# Reading the interface of a minibinder, edit by edit

The target was a bacterial ubiquinol-cytochrome c chaperone domain-containing protein.

Target sequence: MSILRRLFPERDQRAPYRPLYDAIVAEARQPAWYLEGGAPDTVDGRFDMVALVLALVLIRLEAEGVPGRLPSTLLTELFVDDMDGQLRQIGVGDVVVGKHVGRMMSALGGRISAYRAALADGGPLADALGRNLWRGAPPADTGPAEARVRALYAALAAMPADALYAGGMPRL

Starting binder: SRRARLRRDLFRFTRTFLFFYFFRRPGAGAPPTDDELDVLADLVRMANELDFDGIRRRLAAFIEKHGVDFGEVFLERLDQIRAQ

This is the structural model for those sequences.
């Protein structure tokens, strides 16, 4: 019995990025996002927080250029796997469902890219969070979430990529 | 089975490409074009059929047409999935 070759250690290119993905999830679970930041403490809100932190890390890895592309892809695969239960059932064996999944992924990717526009181009971060974290129901004071996003963005920019891959997410 | 595993891996591959493409393309927030929707539908259909050659050709053409700078990573990833 191969024990699945210890589950394909030589061929599972995603394994080196598991520590970073786990760190992304851990940051997305920090109480400050929910208590002060107004993120909904619901299944949807926790998903949206993982997507937000992932987006910030992916933006950071763009600065690595070509060497960052495969790590970014494999990190994204880990995220897709985590969310896979619903998508797997939708995507298997149905071309019509496949177009629906394509539109869902386009909408998710487009919403998350709004974070890049707000952070890189000076666009309104509160609007991006309103659509993507608060799903149209922002808290009365959006400042705490905006400040934490900007702090994490800046801290990630200062982080060496190798430290990130090892799970060394900045502490805020 | 091997076929079921490959189909699962190809659906993950397709979803990962879609997410990453729309995350990185210019014009954040713009709705998908008809061309983007067509290629996405083709990739999902071919993944269900385990049509690796079809996926590779369609993806390579899309990458070239739209100047997708990260596209070669996905072609390599596709080849890795096939080799499993």
């Amino acid at each position: 019995m191969s024990i699945l070759r210890r589950l394909f250690p030589e061929r599972d290119q995603r394994a080196p990025y598991r520590p970073l993905y786990d760190a992304i999830v851990a940051e997305a679970r920090q109480p400050a996002w929910y208590l002060e930041g107004g993120a909904p403490d619901t299944v949807d809100g926790r998903f949206d927080m993982v997507a937000l932190v992932l987006a910030l890390v992916l933006i950071r890895l763009e600065a690595e250029g070509v060497p960052g592309r495969l790590p970014s892809t494999l990190l994204t695969e880990l995220f897709v796997d985590d969310m896979d239960g619903q998508l797997r059932q939708i995507g298997v064996g149905d071309v019509v469902v496949g177009k629906h999944v394509g539109r869902m992924m386009s909408a998710l990717g487009g919403r998350i890219s709004a974070y890049r526009a707000a952070l890189a181009d000076g666009g309104p971060l509160a609007d991006a969070l309103g659509r993507n974290l608060w799903r149209g129901a922002p808290p009365a004071d959006t400042g705490p979430a905006e400040a934490r996003v900007r702090a994490l963005y800046a801290a990630l920019a200062a982080m060496p990529a190798d430290a990130l891959y090892a799970g060394g997410m900045p502490r805020l | 089975s091997r076929r079921a595993r490959l189909r699962r891996d190809l659906f993950r591959f397709t979803r990962t490409f879609l997410f990453f493409y729309f995350f990185r393309r210019p014009g954040a927030g713009a709705p998908p074009t008809d061309d983007e929707l067509d290629v996405l539908a083709d990739l999902v259909r071919m993944a269900n059929e385990l049509d690796f050659d079809g996926i590779r050709r369609r993806l390579a053409a899309f990458i070239e047409k739209h100047g997708v700078d990260f596209g070669e990573v996905f072609l390599e990833r596709l080849d890795q999935i096939r080799a499993q």

All structures and binding outcomes here were computed, not measured.

## The first helix and its neighbours

Here's my read on round 1, Arg15→Lys + Leu40→Ser + Phe74→Ile in the binder: a large gain in predicted affinity. Lys15 kept the first helix's salt bridge to target Asp84. On the second helix, Leu40 had rested against target Gly102, whereas Ser40 hydrogen-bonded to the backbone of target Gly98 and Gly102. Ile74, on the fourth helix, only grazed target Thr73. Glycines leave backbone accessible, which may have suited serine, but no edit was isolated. This variant became the template, the base for further edits.

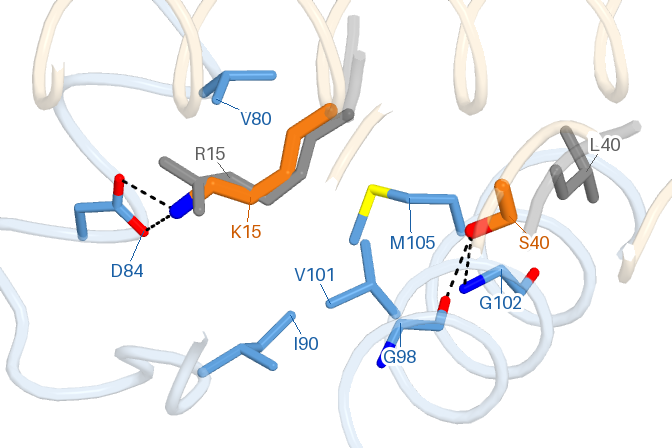
Arg15→Lys and Leu40→Ser, old side chains gray and new ones orange, with target residues including Asp84, Gly98 and Gly102 in blue. Only one of the repeated predictions is pictured each time, with dashes for its possible hydrogen bonds; the description keeps to bonds found in a majority of the models.

In round 2, Leu18→Lys + Phe19→Arg + Phe22→Tyr yielded a binder predicted to grip far less firmly than the template. Binder Leu18 and Phe22 had touched target Met105, while Phe19 had nestled among target Leu54, Leu108 and Ile112. The variant could not be placed reliably, so a penalty for burying charge was only my inference. The template stayed.

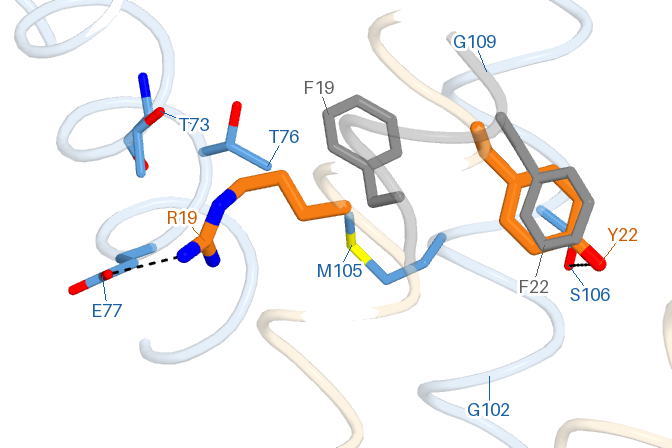
Phe19→Arg and Phe22→Tyr, with target Thr76, Met105, Ser106 and Gly109.

Round 3 brought Phe23→Gln; the binder was now predicted to bind more readily. Near the end of the first helix, Gln23 gave up the ring's contact with target Leu58, stayed against target Ile112, and added a side-chain hydrogen bond to target Arg116 beside the existing backbone one. That polar contact plausibly outweighed the lost packing. Gln23 joined the template.

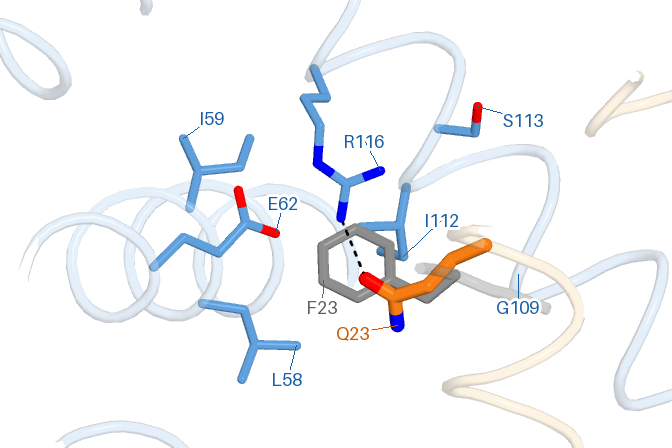
Phe23→Gln, with target Leu58, Gly109, Ile112 and Arg116.

My read on round 4, Gln23→His + Leu37→Tyr + Val73→Trp: a loss in predicted affinity. His23 preserved glutamine's contacts, but Tyr37 on the second helix lost target Gly102 and Arg103, and Trp73 on the fourth lost target Leu70. Binder Ser40's hydrogen bonds also disappeared, so the larger rings may have fitted poorly. Nothing was kept.

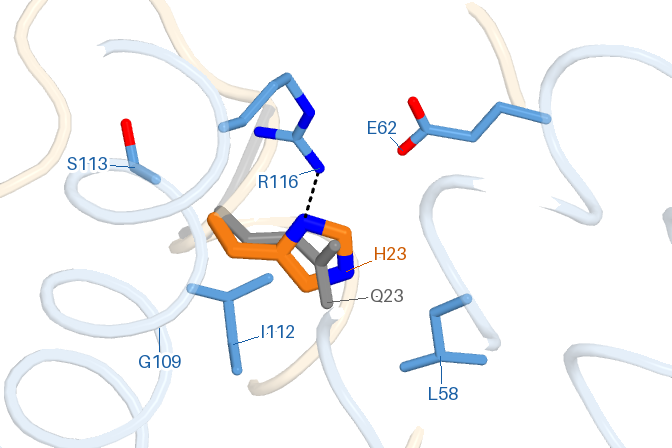
Gln23→His, with target Gly109, Ile112 and Arg116.

Round 5 introduced Phe20→Leu + Gln23→Phe + Leu37→Asp; the modelled binder now bound more readily. Leu20 left target Ser72 but stayed on target Thr73 and Thr76. Phe23 traded glutamine's side-chain hydrogen bond for packing against target Ala55, Leu58 and Ile59, and Asp37 replaced leucine's packing with a salt bridge to target Arg103. Since glutamine had beaten phenylalanine in round 3, I could not simply credit the ring. All three edits entered the template.

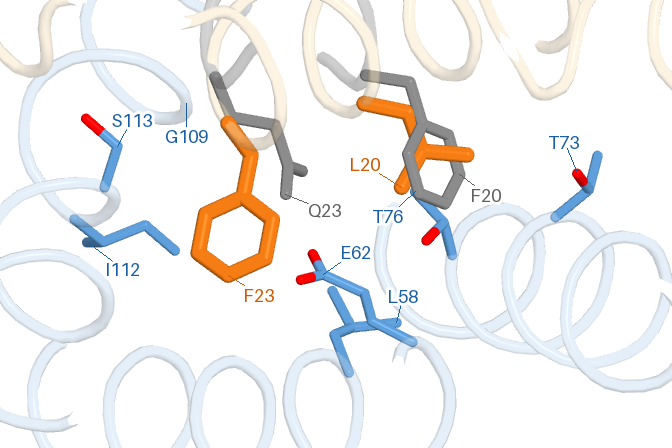
Gln23→Phe and Phe20→Leu, with target Leu58, Thr73, Thr76 and Ile112.

## The rim of the site

Round 6, Phe22→Tyr + Val44→Phe + Gln80→Val, gave a binder expected to grip about as firmly as the template. Tyr22 lay against target Ser106 and Gly109, as phenylalanine had. Phe44 firmed up a glancing contact with target Gly102, and binder Val80 did likewise with target Glu10 and Gln13. This peripheral packing apparently added little, and the edits were dropped.

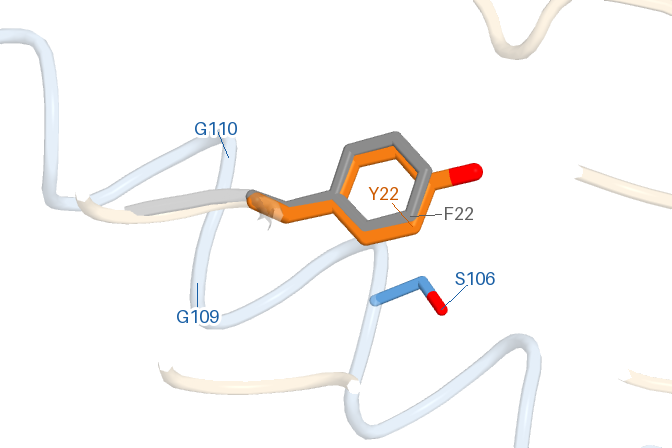
Phe22→Tyr, with target Ser106, Gly109 and Gly110.

Here's my read on round 7, Arg24→Val + Ile74→Arg + Ala83→Thr: lower computed affinity. Val24 could not keep arginine's salt bridge to target Glu62. Arg74 gained one to target Glu77, and position 83 remained off the interface. I suspected the new bridge did not repay the old one. The template was retained.

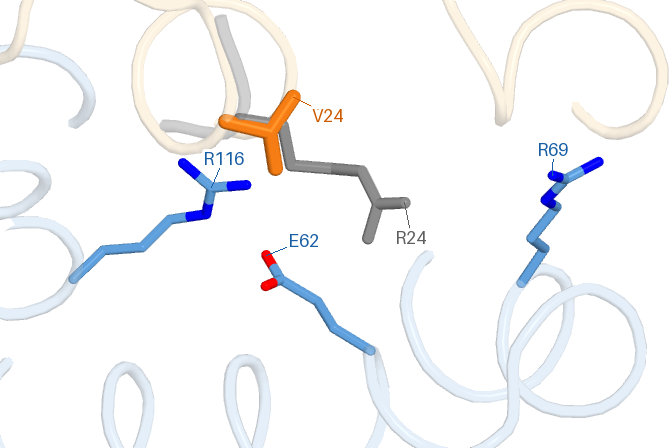
Arg24→Val, with target Glu62, Arg69 and Arg116.

## The hydrophobic centre

In round 8, Leu18→His + Phe19→His + Phe23→Asp yielded a far weaker predicted grip. Both phenylalanines had sat among target Leu58, Ile112 and their nonpolar neighbours; the replacements only skimmed the surface, and His18 made no lasting contact. The binder shifted, and its Lys15 lost the bridge to target Asp84. Histidine and aspartate probably filled this greasy patch poorly. None of the edits carried forward.

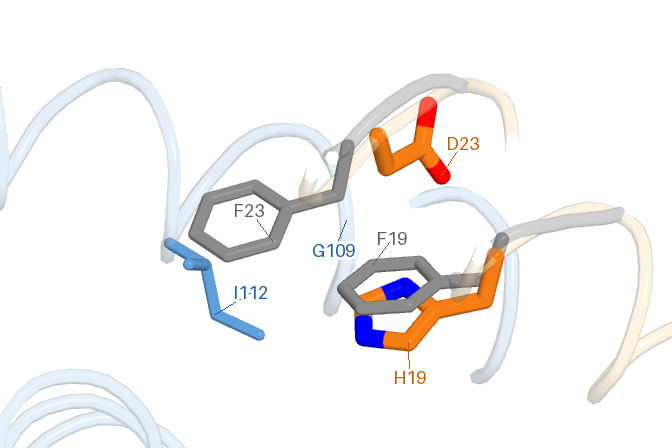
Phe19→His and Phe23→Asp, with target Gly109 and Ile112 and the template laid onto the variant's pose.

Round 9 tried Leu18→Asn + Leu20→Thr + Arg25→Asp; the binder was now expected to bind far less readily. The leucines had covered target Gly102, Thr73 and Thr76, and binder Arg25, in the following loop, had made a backbone hydrogen bond with target Arg116. No trustworthy placement emerged, so new contacts could not explain the result, though lost hydrophobic surface was a reasonable guess. The template stood.

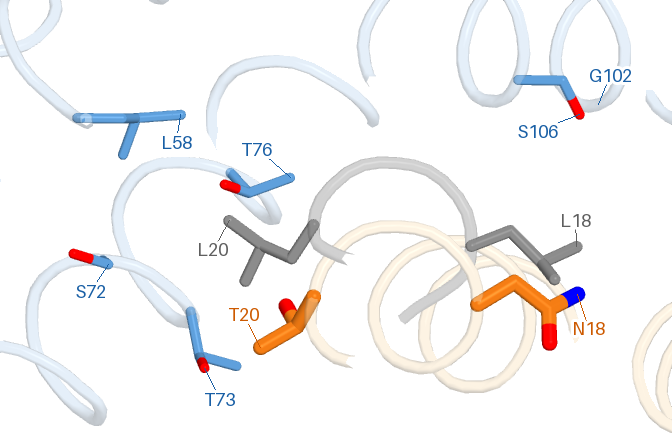
Leu20→Thr and Leu18→Asn, with target Thr73, Thr76 and Gly102.

## The polar and charged flanks

My read on round 10, Ser40→Ala + Val68→Ile + Asp69→Glu: no real difference in predicted affinity. Binder Ser40 only brushed the target in this template, so alanine presumably had little to lose. In the loop before the fourth helix, Ile68 stayed out of contact, while Glu69 kept a backbone hydrogen bond with target Arg69 and added a salt bridge to it. The edits were not adopted.

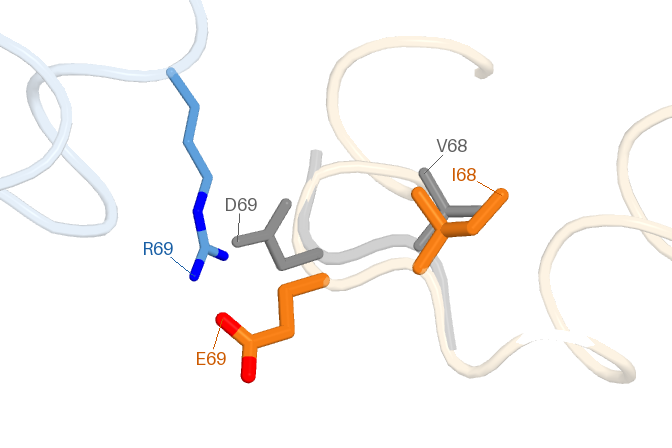
Asp69→Glu and Val68→Ile, with target Arg69.

Round 11, Arg12→Lys + Arg24→Asp + Asp69→Trp, produced a binder modelled to hold far less firmly than the template. Lys12 still bridged to target Asp81 but lost target Glu77, and Trp69 kept aspartate's contacts. Asp24 put a negative charge beside target Glu62, where arginine had formed a salt bridge. That repulsion was my main suspect, and the template was unchanged.

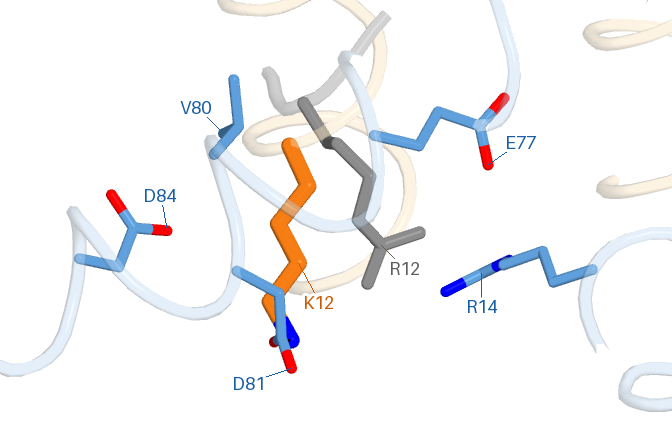
Arg12→Lys, with target Glu77, Val80 and Asp81.

Round 12 brought Leu20→Phe + Val73→Leu + Ala83→Glu; the binder was now predicted to bind far less readily. Phe20 touched target Ser72 instead of target Thr73 and Thr76, and binder Arg12 lost packing against target Glu77 and Val80. Leu73 kept valine's partners and Glu83 had none, so I inferred that the ring at position 20 fitted poorly. These edits were set aside.

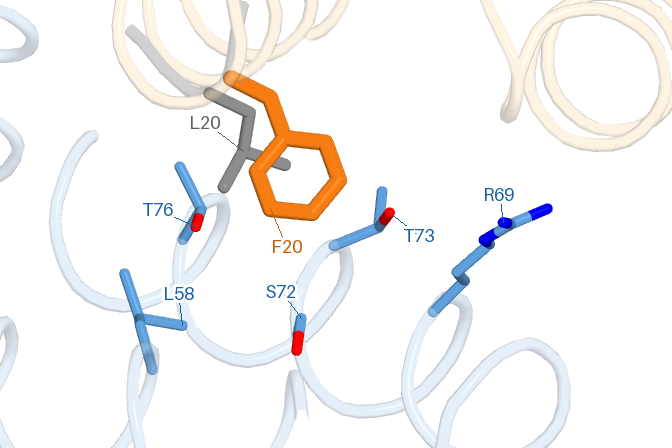
Leu20→Phe, with target Ser72, Thr73 and Thr76.

Here's my read on round 13, Arg24→Glu: a loss in modelled affinity. Arginine had paired with target Glu62 despite the nearby positive charge of target Arg69, whereas glutamate made no stable contact. As a lone edit, this supported the idea that the lost bridge had mattered in rounds 7 and 11. Arg24 stayed in the template.

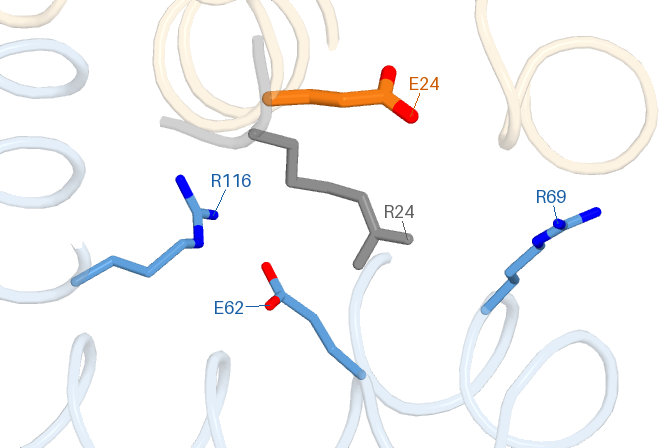
Arg24→Glu, with target Glu62, Arg69 and Arg116.

In round 14, Arg12→His + Lys15→Leu + Val73→Trp yielded a binder computed to grip less firmly. His12 made a hydrogen bond to target Asp81 in place of a salt bridge, and Leu15 kept lysine's packing but lost the bridge to target Asp84. Trp73 additionally reached target Val66. The extra packing seemingly could not replace charge pairing, and the template remained.

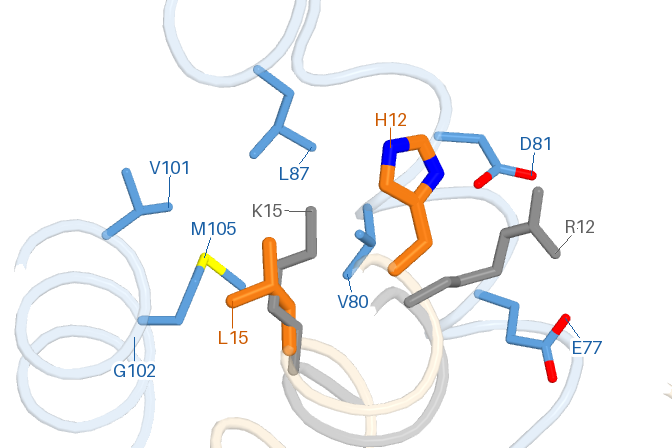
Arg12→His and Lys15→Leu, with target Val80, Asp81 and Met105.

Round 15 tried Asp37→Leu + Met46→Arg + Asp69→Glu; the binder was predicted to bind about as before. Leu37 exchanged the salt bridge for packing against target Lys99, Gly102 and Arg103, perhaps an even trade. Arg46 stayed clear of the target, and Glu69 kept the backbone bond with target Arg69. Nothing carried forward.

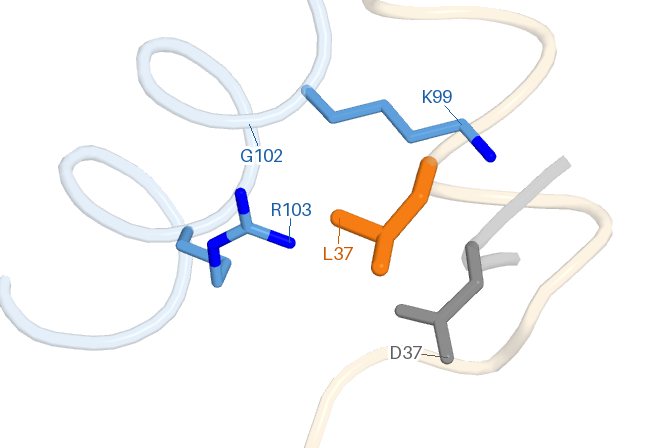
Asp37→Leu, with target Lys99, Gly102 and Arg103.

## The whole interface

The best design was the round 5 template, predicted to bind far better than the start. It carried Arg15→Lys + Phe20→Leu + Leu37→Asp + Leu40→Ser + Phe74→Ile.

Final binder: SRRARLRRDLFRFTKTFLFLYFFRRPGAGAPPTDDEDDVSADLVRMANELDFDGIRRRLAAFIEKHGVDFGEVILERLDQIRAQ

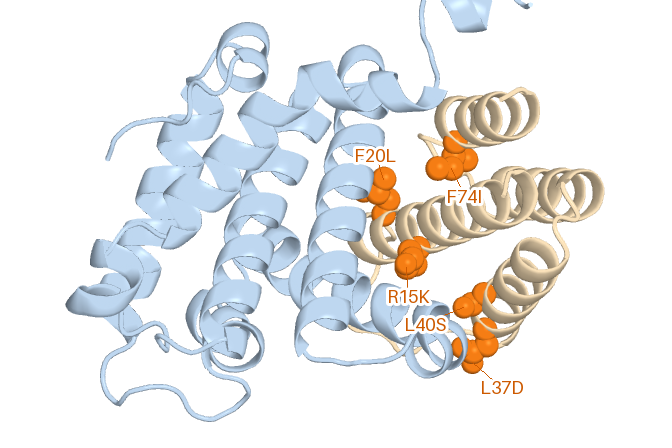
The final complex, target pale blue and binder pale orange, with side chains that differ from the start as orange spheres.

The predictions favored a first helix with a hydrophobic centre: binder Phe19 among target Leu54, Leu108 and Ile112, and leucine at position 20 against target Thr73 and Thr76. Binder position 23 accepted either phenylalanine for packing or glutamine for hydrogen bonding to target Arg116.

Around that centre, they favored positive side chains facing the target's acids: binder Arg12 with target Asp81, binder Lys15 with target Asp84, and binder Arg24 with target Glu62. The edges seemed more tolerant, taking aspartate or leucine at binder position 37 and either acid at 69.

The changes to avoid, judged mostly from combined edits, were polar replacements at binder positions 18 to 20, phenylalanine at 20, an acid at 23 or 24, and loss of the positive charges at 12, 15 and 24.